# Substitutions in a minibinder for ribonuclease P protein component 4

Target, ribonuclease P protein component 4: MDNKDAHRIAKKRIEYLLALAESEALRDNFLRGKRYVELARRIGLRTNTSMPKGFMYCRKCLNPLIPGKNCHVRLRSNRVVIHCHNCGNIKRIPYLKEKRKAKKCQGFQEPS

Starting binder: DDEDDEEIEQDAKEMAQVLIDIPKDTAEDKSDQEDIDKVVKAFAEMAKDDPAFRKYFLKYAEEMLKEEDDMDEEARSILNSFMKKLRAAFKKMS

Structure prediction before any mutation:
């Protein structure tokens, strides 16, 4: 098996593992979900394959995150703030498309 | 390439352990056993392009199932059923 095949296989495995992790998290089986996320991340690190950007998980405790179940998602100052209830980790994701347009205009900033 | 096989073997062993432990991790909620079909289908898809993974996964899953003394009869029956399904799925890939 060469490196290109290994990368392609790894990407597929990560996708299936994260789908399993989400399914388990939706059923409140967070320990099962965490095991799938851990395995997916290890595969990705070994094969230099990034985790999909659309999958929500806590980078500190590796739990899959389901808003309203084990995390809170809030919009503050044009940022998405994700608070993991399992370990207390807080992640802040800028929402740059709207902020980038607002920065160009400058006179139309919205309050934080 | 032989070093890559060792990594595939380790991945397969770890995945087998995760599957065999499903009844242990969810013993208080029997409805989780009904989702084993989803897990079998996902593992079949993950193994679809990887014959070495299929070989090692079956090897370790069967060994772990035989060696697990603490598993109750209901959990063992369920895992035997999904191993039968997984073997059938892998046979179709050959």
């Amino acid at each position: 098996m060469d490196n290109k095949d290994a990368h392609r296989i790894a990407k597929k495995r990560i996708e299936y593992l994260l789908a399993l992790a989400e399914s388990e998290a939706l059923r409140d089986n967070f320990l099962r979900g965490k095991r799938y996320v851990e395995l997916a991340r290890r595969i990705g690190l070994r094969t230099n394959t990034s985790m999909p950007k659309g999958f929500m998980y806590c980078r500190k405790c590796l739990n899959p995150l389901i808003p309203g179940k084990n995390c809170h998602v809030r919009l503050r100052s044009n940022r998405v703030v994700i608070h993991c209830h399992n370990c207390g980790n807080i992640k802040r994701i800028p929402y740059l498309k709207e902020k980038r347009k607002a920065k160009k205009c400058q006179g139309f900033q919205e309050p934080s | 390439d032989d070093e890559d096989d060792e990594e595939i073997e380790q991945d397969a062993k770890e995945m087998a352990q995760v599957l065999i432990d499903i009844p242990k991790d969810t013993a208080e909620d029997k409805s989780d056993q009904e989702d084993i079909d989803k897990v079998v289908k996902a593992f079949a898809e993950m193994a679809k392009d990887d014959p070495a993974f299929r070989k090692y996964f079956l090897k370790y899953a069967e060994e772990m199932l035989k060696e697990e003394d603490d598993m109750d009869e209901e959990a063992r029956s369920i895992l035997n059923s999904f191993m039968k399904k997984l073997r059938a799925a892998f046979k179709k890939m050959s």

All structures here are computed, and every gain, loss or lack of change is an estimate rather than a measurement.

## Design 1: p.Phe43Leu

Leucine replaces Phe43, which sits in the binder's second helix against target Leu20. The design is expected to be a much weaker binder than the starting sequence, which remains the running best. No reliable complex emerges, perhaps because leucine cannot fill the space of the aromatic ring.

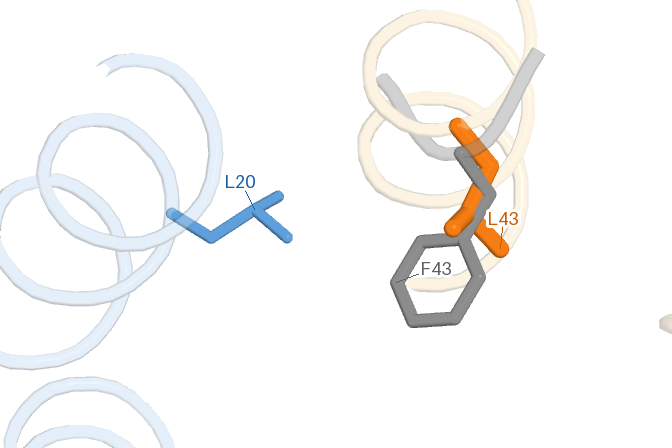
Close-up of p.Phe43Leu beside target Leu20, with the old side chain gray, the new one orange and target residues blue. Dashes in these pictures mark polar contacts in a single prediction; some don't hold up in repeat predictions, and the text doesn't count them.

## Design 2: p.Glu3Arg

Glu3, in the binder's N-terminal loop, has no lasting contact with the target. Arginine here is predicted to boost binding greatly, and this design becomes the running best. Arg3 rests against target Ala6, although it also approaches the positive charge of target Arg13. The added packing may help, but these contacts hardly explain so large a gain.

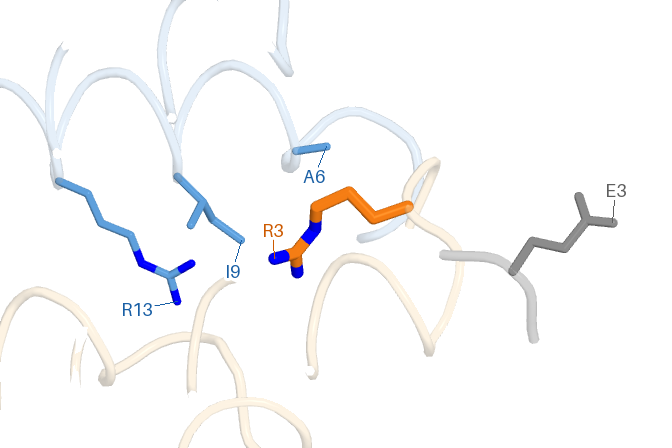
Target Ala6, Ile9 and Arg13 around p.Glu3Arg, with the old binder laid onto the new pose.

## Design 3: p.Phe53Ala

In the binder's third helix, Phe53 lies against target Arg13. Trimming it to alanine gives a far poorer predicted binder than the running best. Its placement on the target becomes uncertain. Aromatic rings make good surfaces for arginine to lean on, and a methyl group probably offers too little.

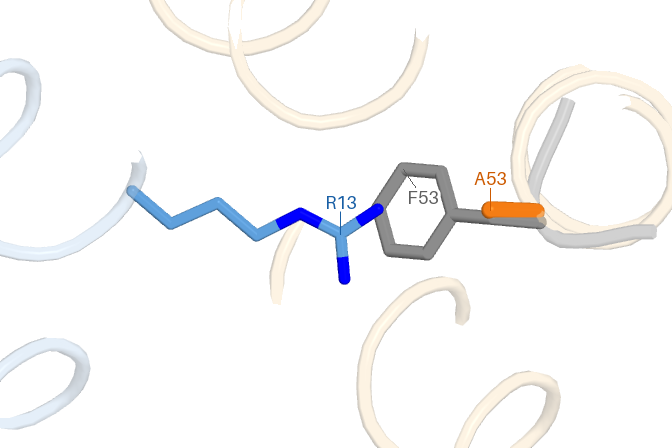
The p.Phe53Ala variant laid onto the earlier pose, beside target Arg13.

## Design 4: p.Asp21Glu

This substitution lengthens Asp21, a residue of the binder's first helix that only grazes target Arg35. It is predicted to diminish binding sharply. Glu21 brushes target Arg32, Arg35 and Tyr36, and the pose shifts. Binder Ile22 loses its packing and backbone hydrogen bond with Arg32, while binder Asp25 stops packing against Arg35. The extra methylene seems to unsettle neighboring contacts despite preserving the charge.

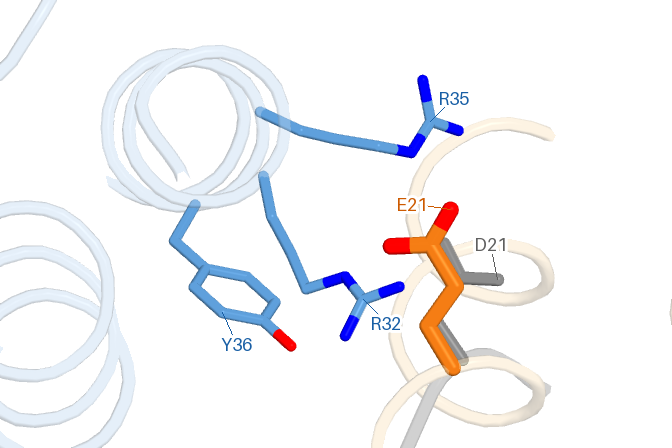
Target Arg32, Arg35 and Tyr36 around p.Asp21Glu, with the old binder laid onto the new pose.

## Design 5: p.Asp11Leu

Asp11, in the binder's first helix, forms a salt bridge with target Arg46. With leucine in its place, the design is expected to be a far weaker binder. The complex cannot be modelled with confidence. Leucine has no side-chain hydrogen-bond acceptor, so it likely deprives Arg46 of a polar partner.

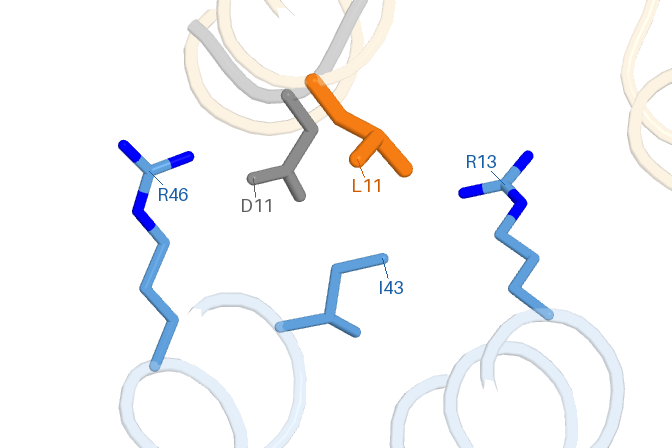
Close-up of p.Asp11Leu with target Arg13, Ile43 and Arg46.

## Design 6: p.Asp50Asn

From the loop after the binder's second helix, Asp50 makes a salt bridge to target Arg13. Changing it to asparagine is predicted to diminish binding severely. No dependable pose is found. Because the amide keeps nearly the same shape, the negative charge is probably what matters.

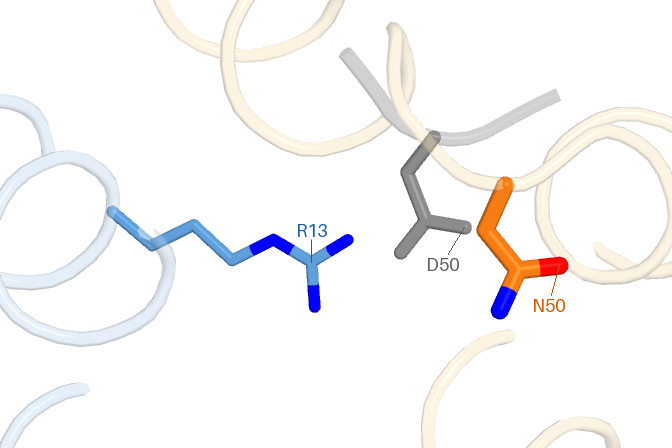
Close-up of p.Asp50Asn beside target Arg13.

## Design 7: p.Met15Ile

Isoleucine replaces Met15, which reaches from the binder's first helix to target Leu39. The result is a much poorer predicted binder. Ile15 makes only glancing contact with Leu39, against which binder Glu14 now packs. Farther away, binder Lys38 leaves target Leu20, and binder Asp35 draws away from target Glu24. A shorter, β-branched side chain apparently cannot match methionine's flexible reach.

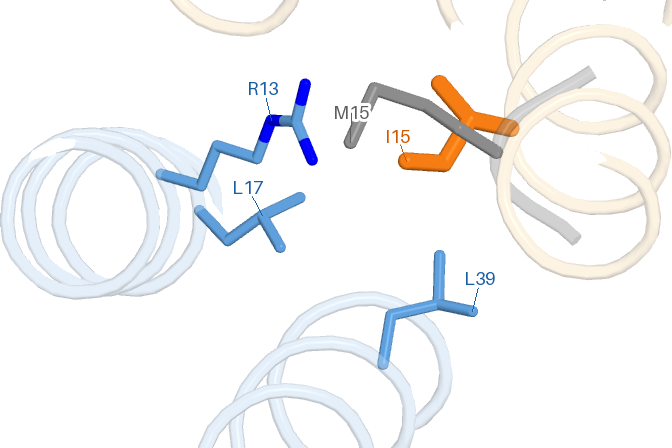
Close-up of p.Met15Ile with target Arg13, Leu17 and Leu39.

## Design 8: p.Met46Phe

Met46, in the binder's second helix, nestles among target Arg13, Tyr16 and Leu17, with a backbone hydrogen bond to Arg13. The phenylalanine design is expected to be a much weaker binder, and it has no convincing docked arrangement. A rigid ring may be too bulky for a site that methionine can bend to fit.

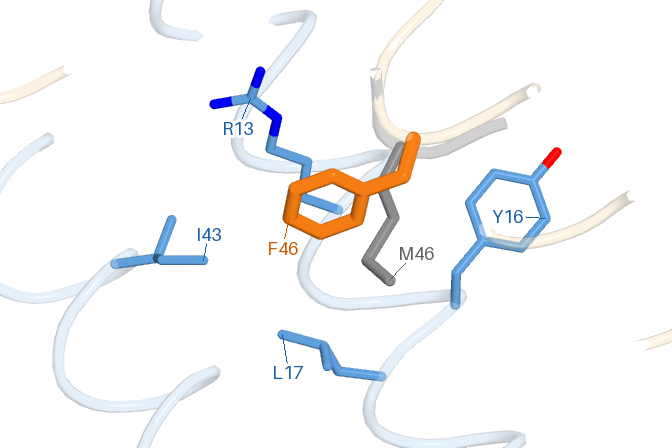
Close-up of p.Met46Phe among target Arg13, Tyr16, Leu17 and Ile43.

## Design 9: p.Ala42Val

On the same binder helix, Ala42 sits against target Leu20. Valine is predicted to diminish binding greatly, and the model no longer settles on a reliable interface. The two added methyl groups may crowd closely apposed helices, and valine also favors helical structure less than alanine does.

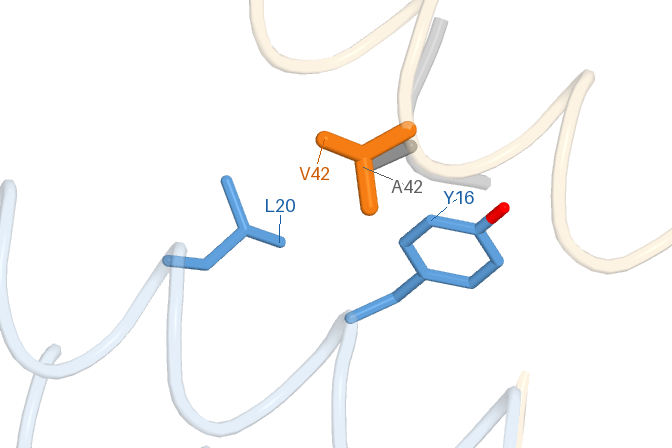
Close-up of p.Ala42Val with target Tyr16 and Leu20.

## Design 10: p.Glu45Ile

Glu45, also in the binder's second helix, leans on target Tyr16. Exchanging it for isoleucine yields a poorer predicted binder than the running best. Ile45 still packs against Tyr16, but binder Lys38 loses its packing with target Leu20. The branched side chain may subtly alter how the helix sits, though the contacts leave the cause unclear.

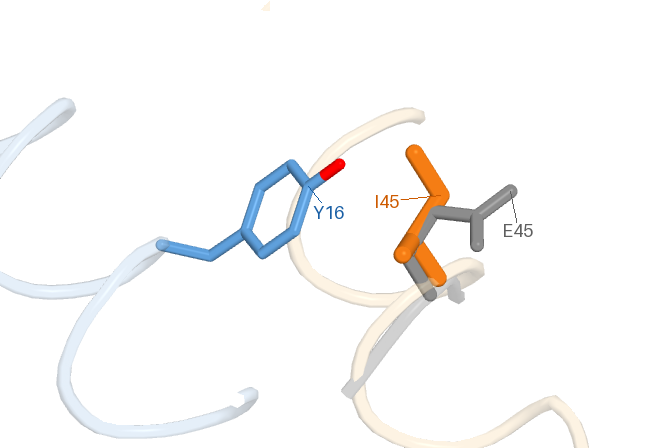
Close-up of p.Glu45Ile beside target Tyr16.

## Design 11: p.Ser31Glu

Ser31 lies in the loop between the binder's first two helices, just within reach of target Arg32. With glutamate there, the design is expected to be a weaker binder. Glu31 does form a salt bridge with Arg32. However, binder Lys38 comes off target Leu20, and binder Asp35 moves away from target Glu24. The new ion pair may come at the cost of fit along the second helix.

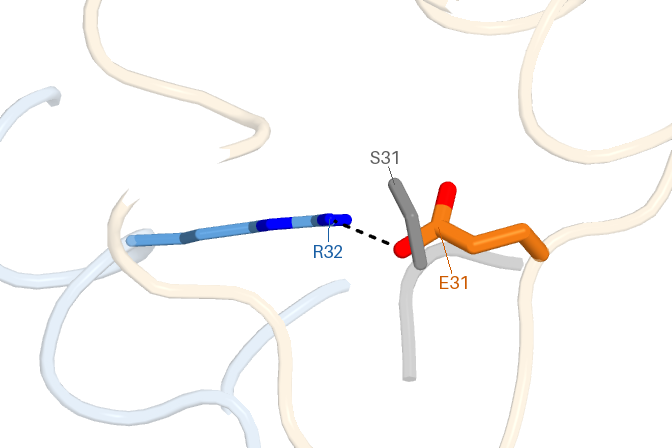
Close-up of p.Ser31Glu beside target Arg32.

## Design 12: p.Glu14Ile

In the running best, Glu14 of the binder's first helix forms salt bridges with target Arg42 and Arg46. Substituting isoleucine makes a far poorer predicted binder, whose position on the target is unresolved. Removing a long, acidic side chain presumably leaves these arginines short of a countercharge.

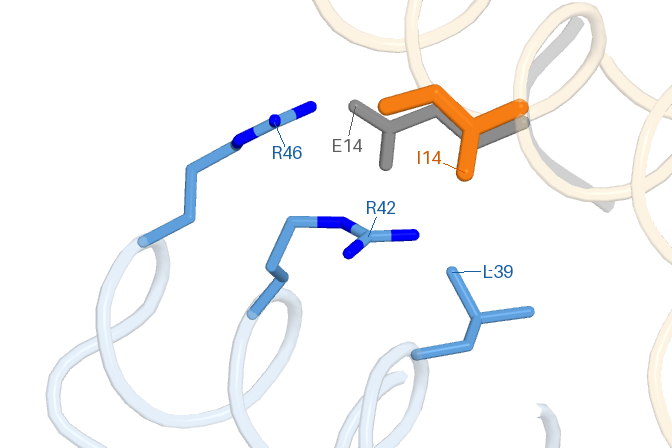
The p.Glu14Ile variant laid onto the earlier pose, with target Leu39, Arg42 and Arg46.

## Design 13: p.Asp35Ser

Asp35, in the binder's second helix, makes a salt bridge with target Arg27 but also lies near the negative charge of target Glu24. Serine is predicted to boost binding, so this design, which retains Arg3, becomes the running best.

Ser35 touches both residues only lightly. Binder Lys30 gains a backbone hydrogen bond to Arg27. Target Arg32 trades its backbone hydrogen bond with binder Ile22 for one with binder Val18, and gains a salt bridge with binder Asp25, which stops packing against target Arg35. Relief of repulsion, together with these rearrangements, plausibly outweighs the lost ion pair.

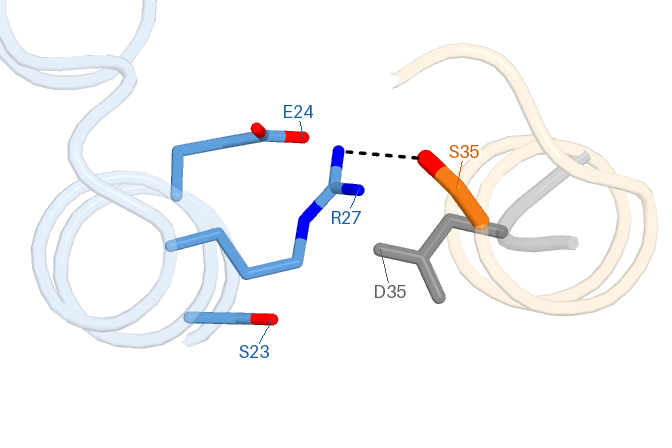
Close-up of p.Asp35Ser with target Ser23, Glu24 and Arg27.

## Design 14: p.Glu14Asn

Asparagine replaces binder Glu14, which in the new running best pairs with target Arg46. This design is expected to be a far weaker binder. As with isoleucine, no trustworthy complex results. Both replacements are shorter and uncharged, suggesting that polarity alone cannot stand in for glutamate's charge and reach.

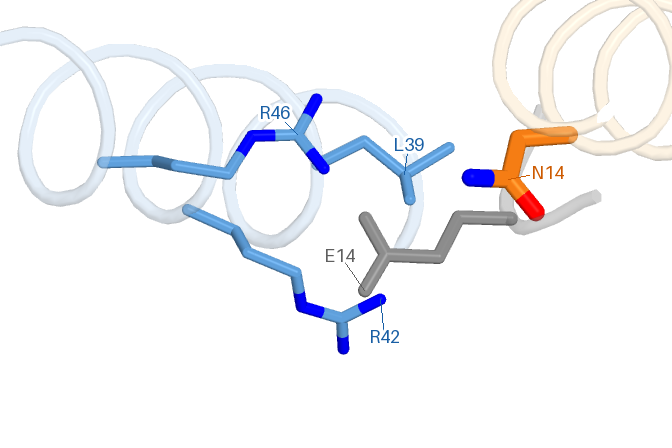
Close-up of p.Glu14Asn with target Leu39, Arg42 and Arg46.

## Design 15: p.Asp1Ser

The binder's first residue, Asp1, lies near the like charge of target Asp5. Changing it to serine leaves predicted binding essentially unchanged, and the running best keeps aspartate. Ser1 merely skims target Met1. Repulsion at a chain end probably costs little because the terminus can move.

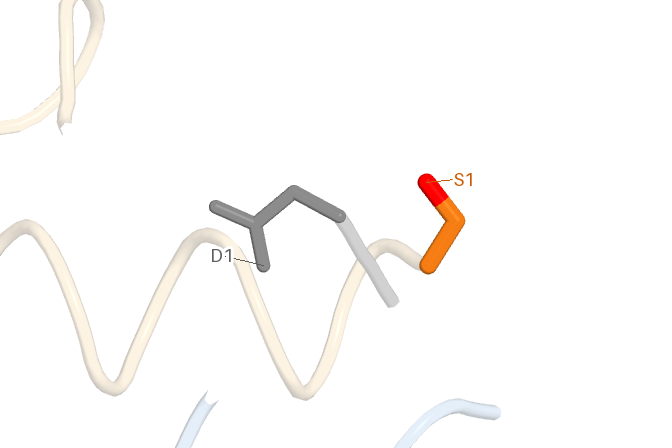
Close-up of p.Asp1Ser, with the old binder laid onto the new pose and no target residue near enough to draw.

## Design 16: p.Asp25Glu

Asp25, in the binder's first helix, packs against target Leu31 and Arg32 and forms salt bridges with target Arg32 and Arg35. The glutamate design is expected to bind about as well as the running best, and is not carried forward. Glu25 preserves these contacts and adds packing against Arg35, as does binder Val18, while binder Glu14 regains its salt bridge to target Arg42. The flexible arginines seem to accommodate either acid.

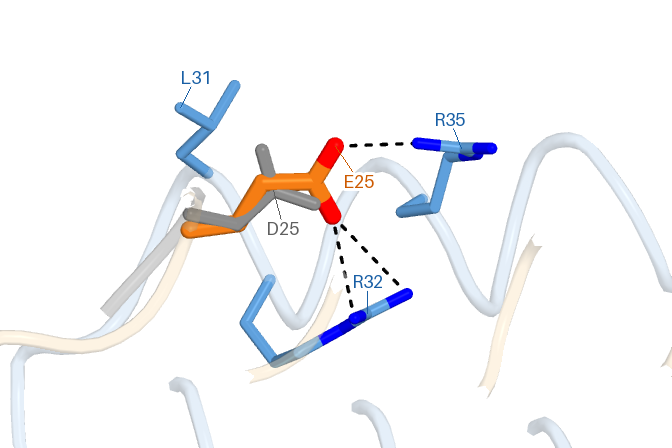
Close-up of p.Asp25Glu with target Leu31, Arg32 and Arg35.

## Design 17: p.Asp11Thr

Threonine replaces binder Asp11, the salt-bridge partner of target Arg46. It is predicted neither to boost nor to diminish binding appreciably, so aspartate stays. Thr11 hydrogen-bonds to Arg46 and packs against target Ile43, while binder Glu7 gains packing with Arg46. Set beside the earlier leucine design, this suggests that a small polar partner suffices here, even without a charge.

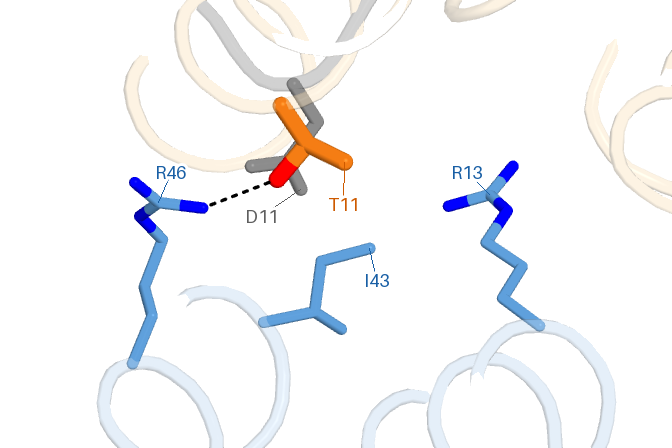
Close-up of p.Asp11Thr with target Arg13, Ile43 and Arg46.

## What the predictions favor

The best design overall is Design 13, p.Glu3Arg + p.Asp35Ser. It is a far better predicted binder than the starting sequence, and its interface is modelled with confidence.

Final binder: DDRDDEEIEQDAKEMAQVLIDIPKDTAEDKSDQESIDKVVKAFAEMAKDDPAFRKYFLKYAEEMLKEEDDMDEEARSILNSFMKKLRAAFKKMS

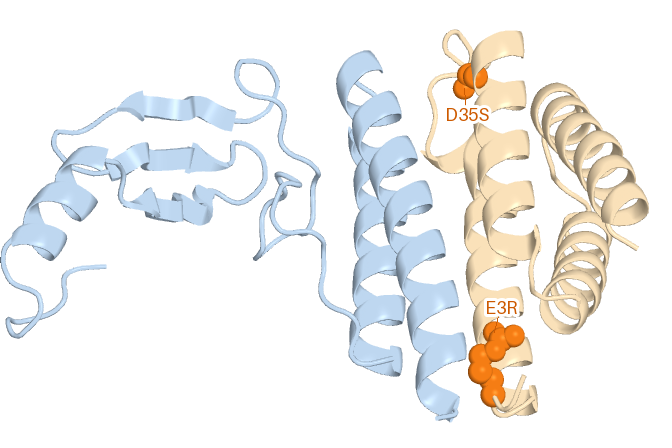
The whole final complex, with the target pale blue, the binder pale orange and the substituted side chains as orange spheres.

The predictions favor closely fitted packing on this target's helices. On the binder, that means small Ala42 and aromatic Phe43 against target Leu20, flexible Met46 among target Arg13, Tyr16 and Leu17, aromatic Phe53 against Arg13, and long Met15 reaching target Leu39.

Around this core, the target's arginines call for well-placed partners. Binder Glu14 and Asp50 appear to need their negative charges, facing target Arg46 and Arg13 respectively. Binder position 25 accepts either acid near target Arg32 and Arg35, and position 11 accepts aspartate or threonine. Arginine is preferred to glutamate at binder position 3, and neutral serine to aspartate at position 35, beside target Glu24.

The changes to avoid are resizing or branching the core side chains, putting isoleucine at binder position 45 or leucine at 11, and introducing glutamate at 21 or 31. An added salt bridge is not enough to improve predicted binding when the surrounding fit suffers.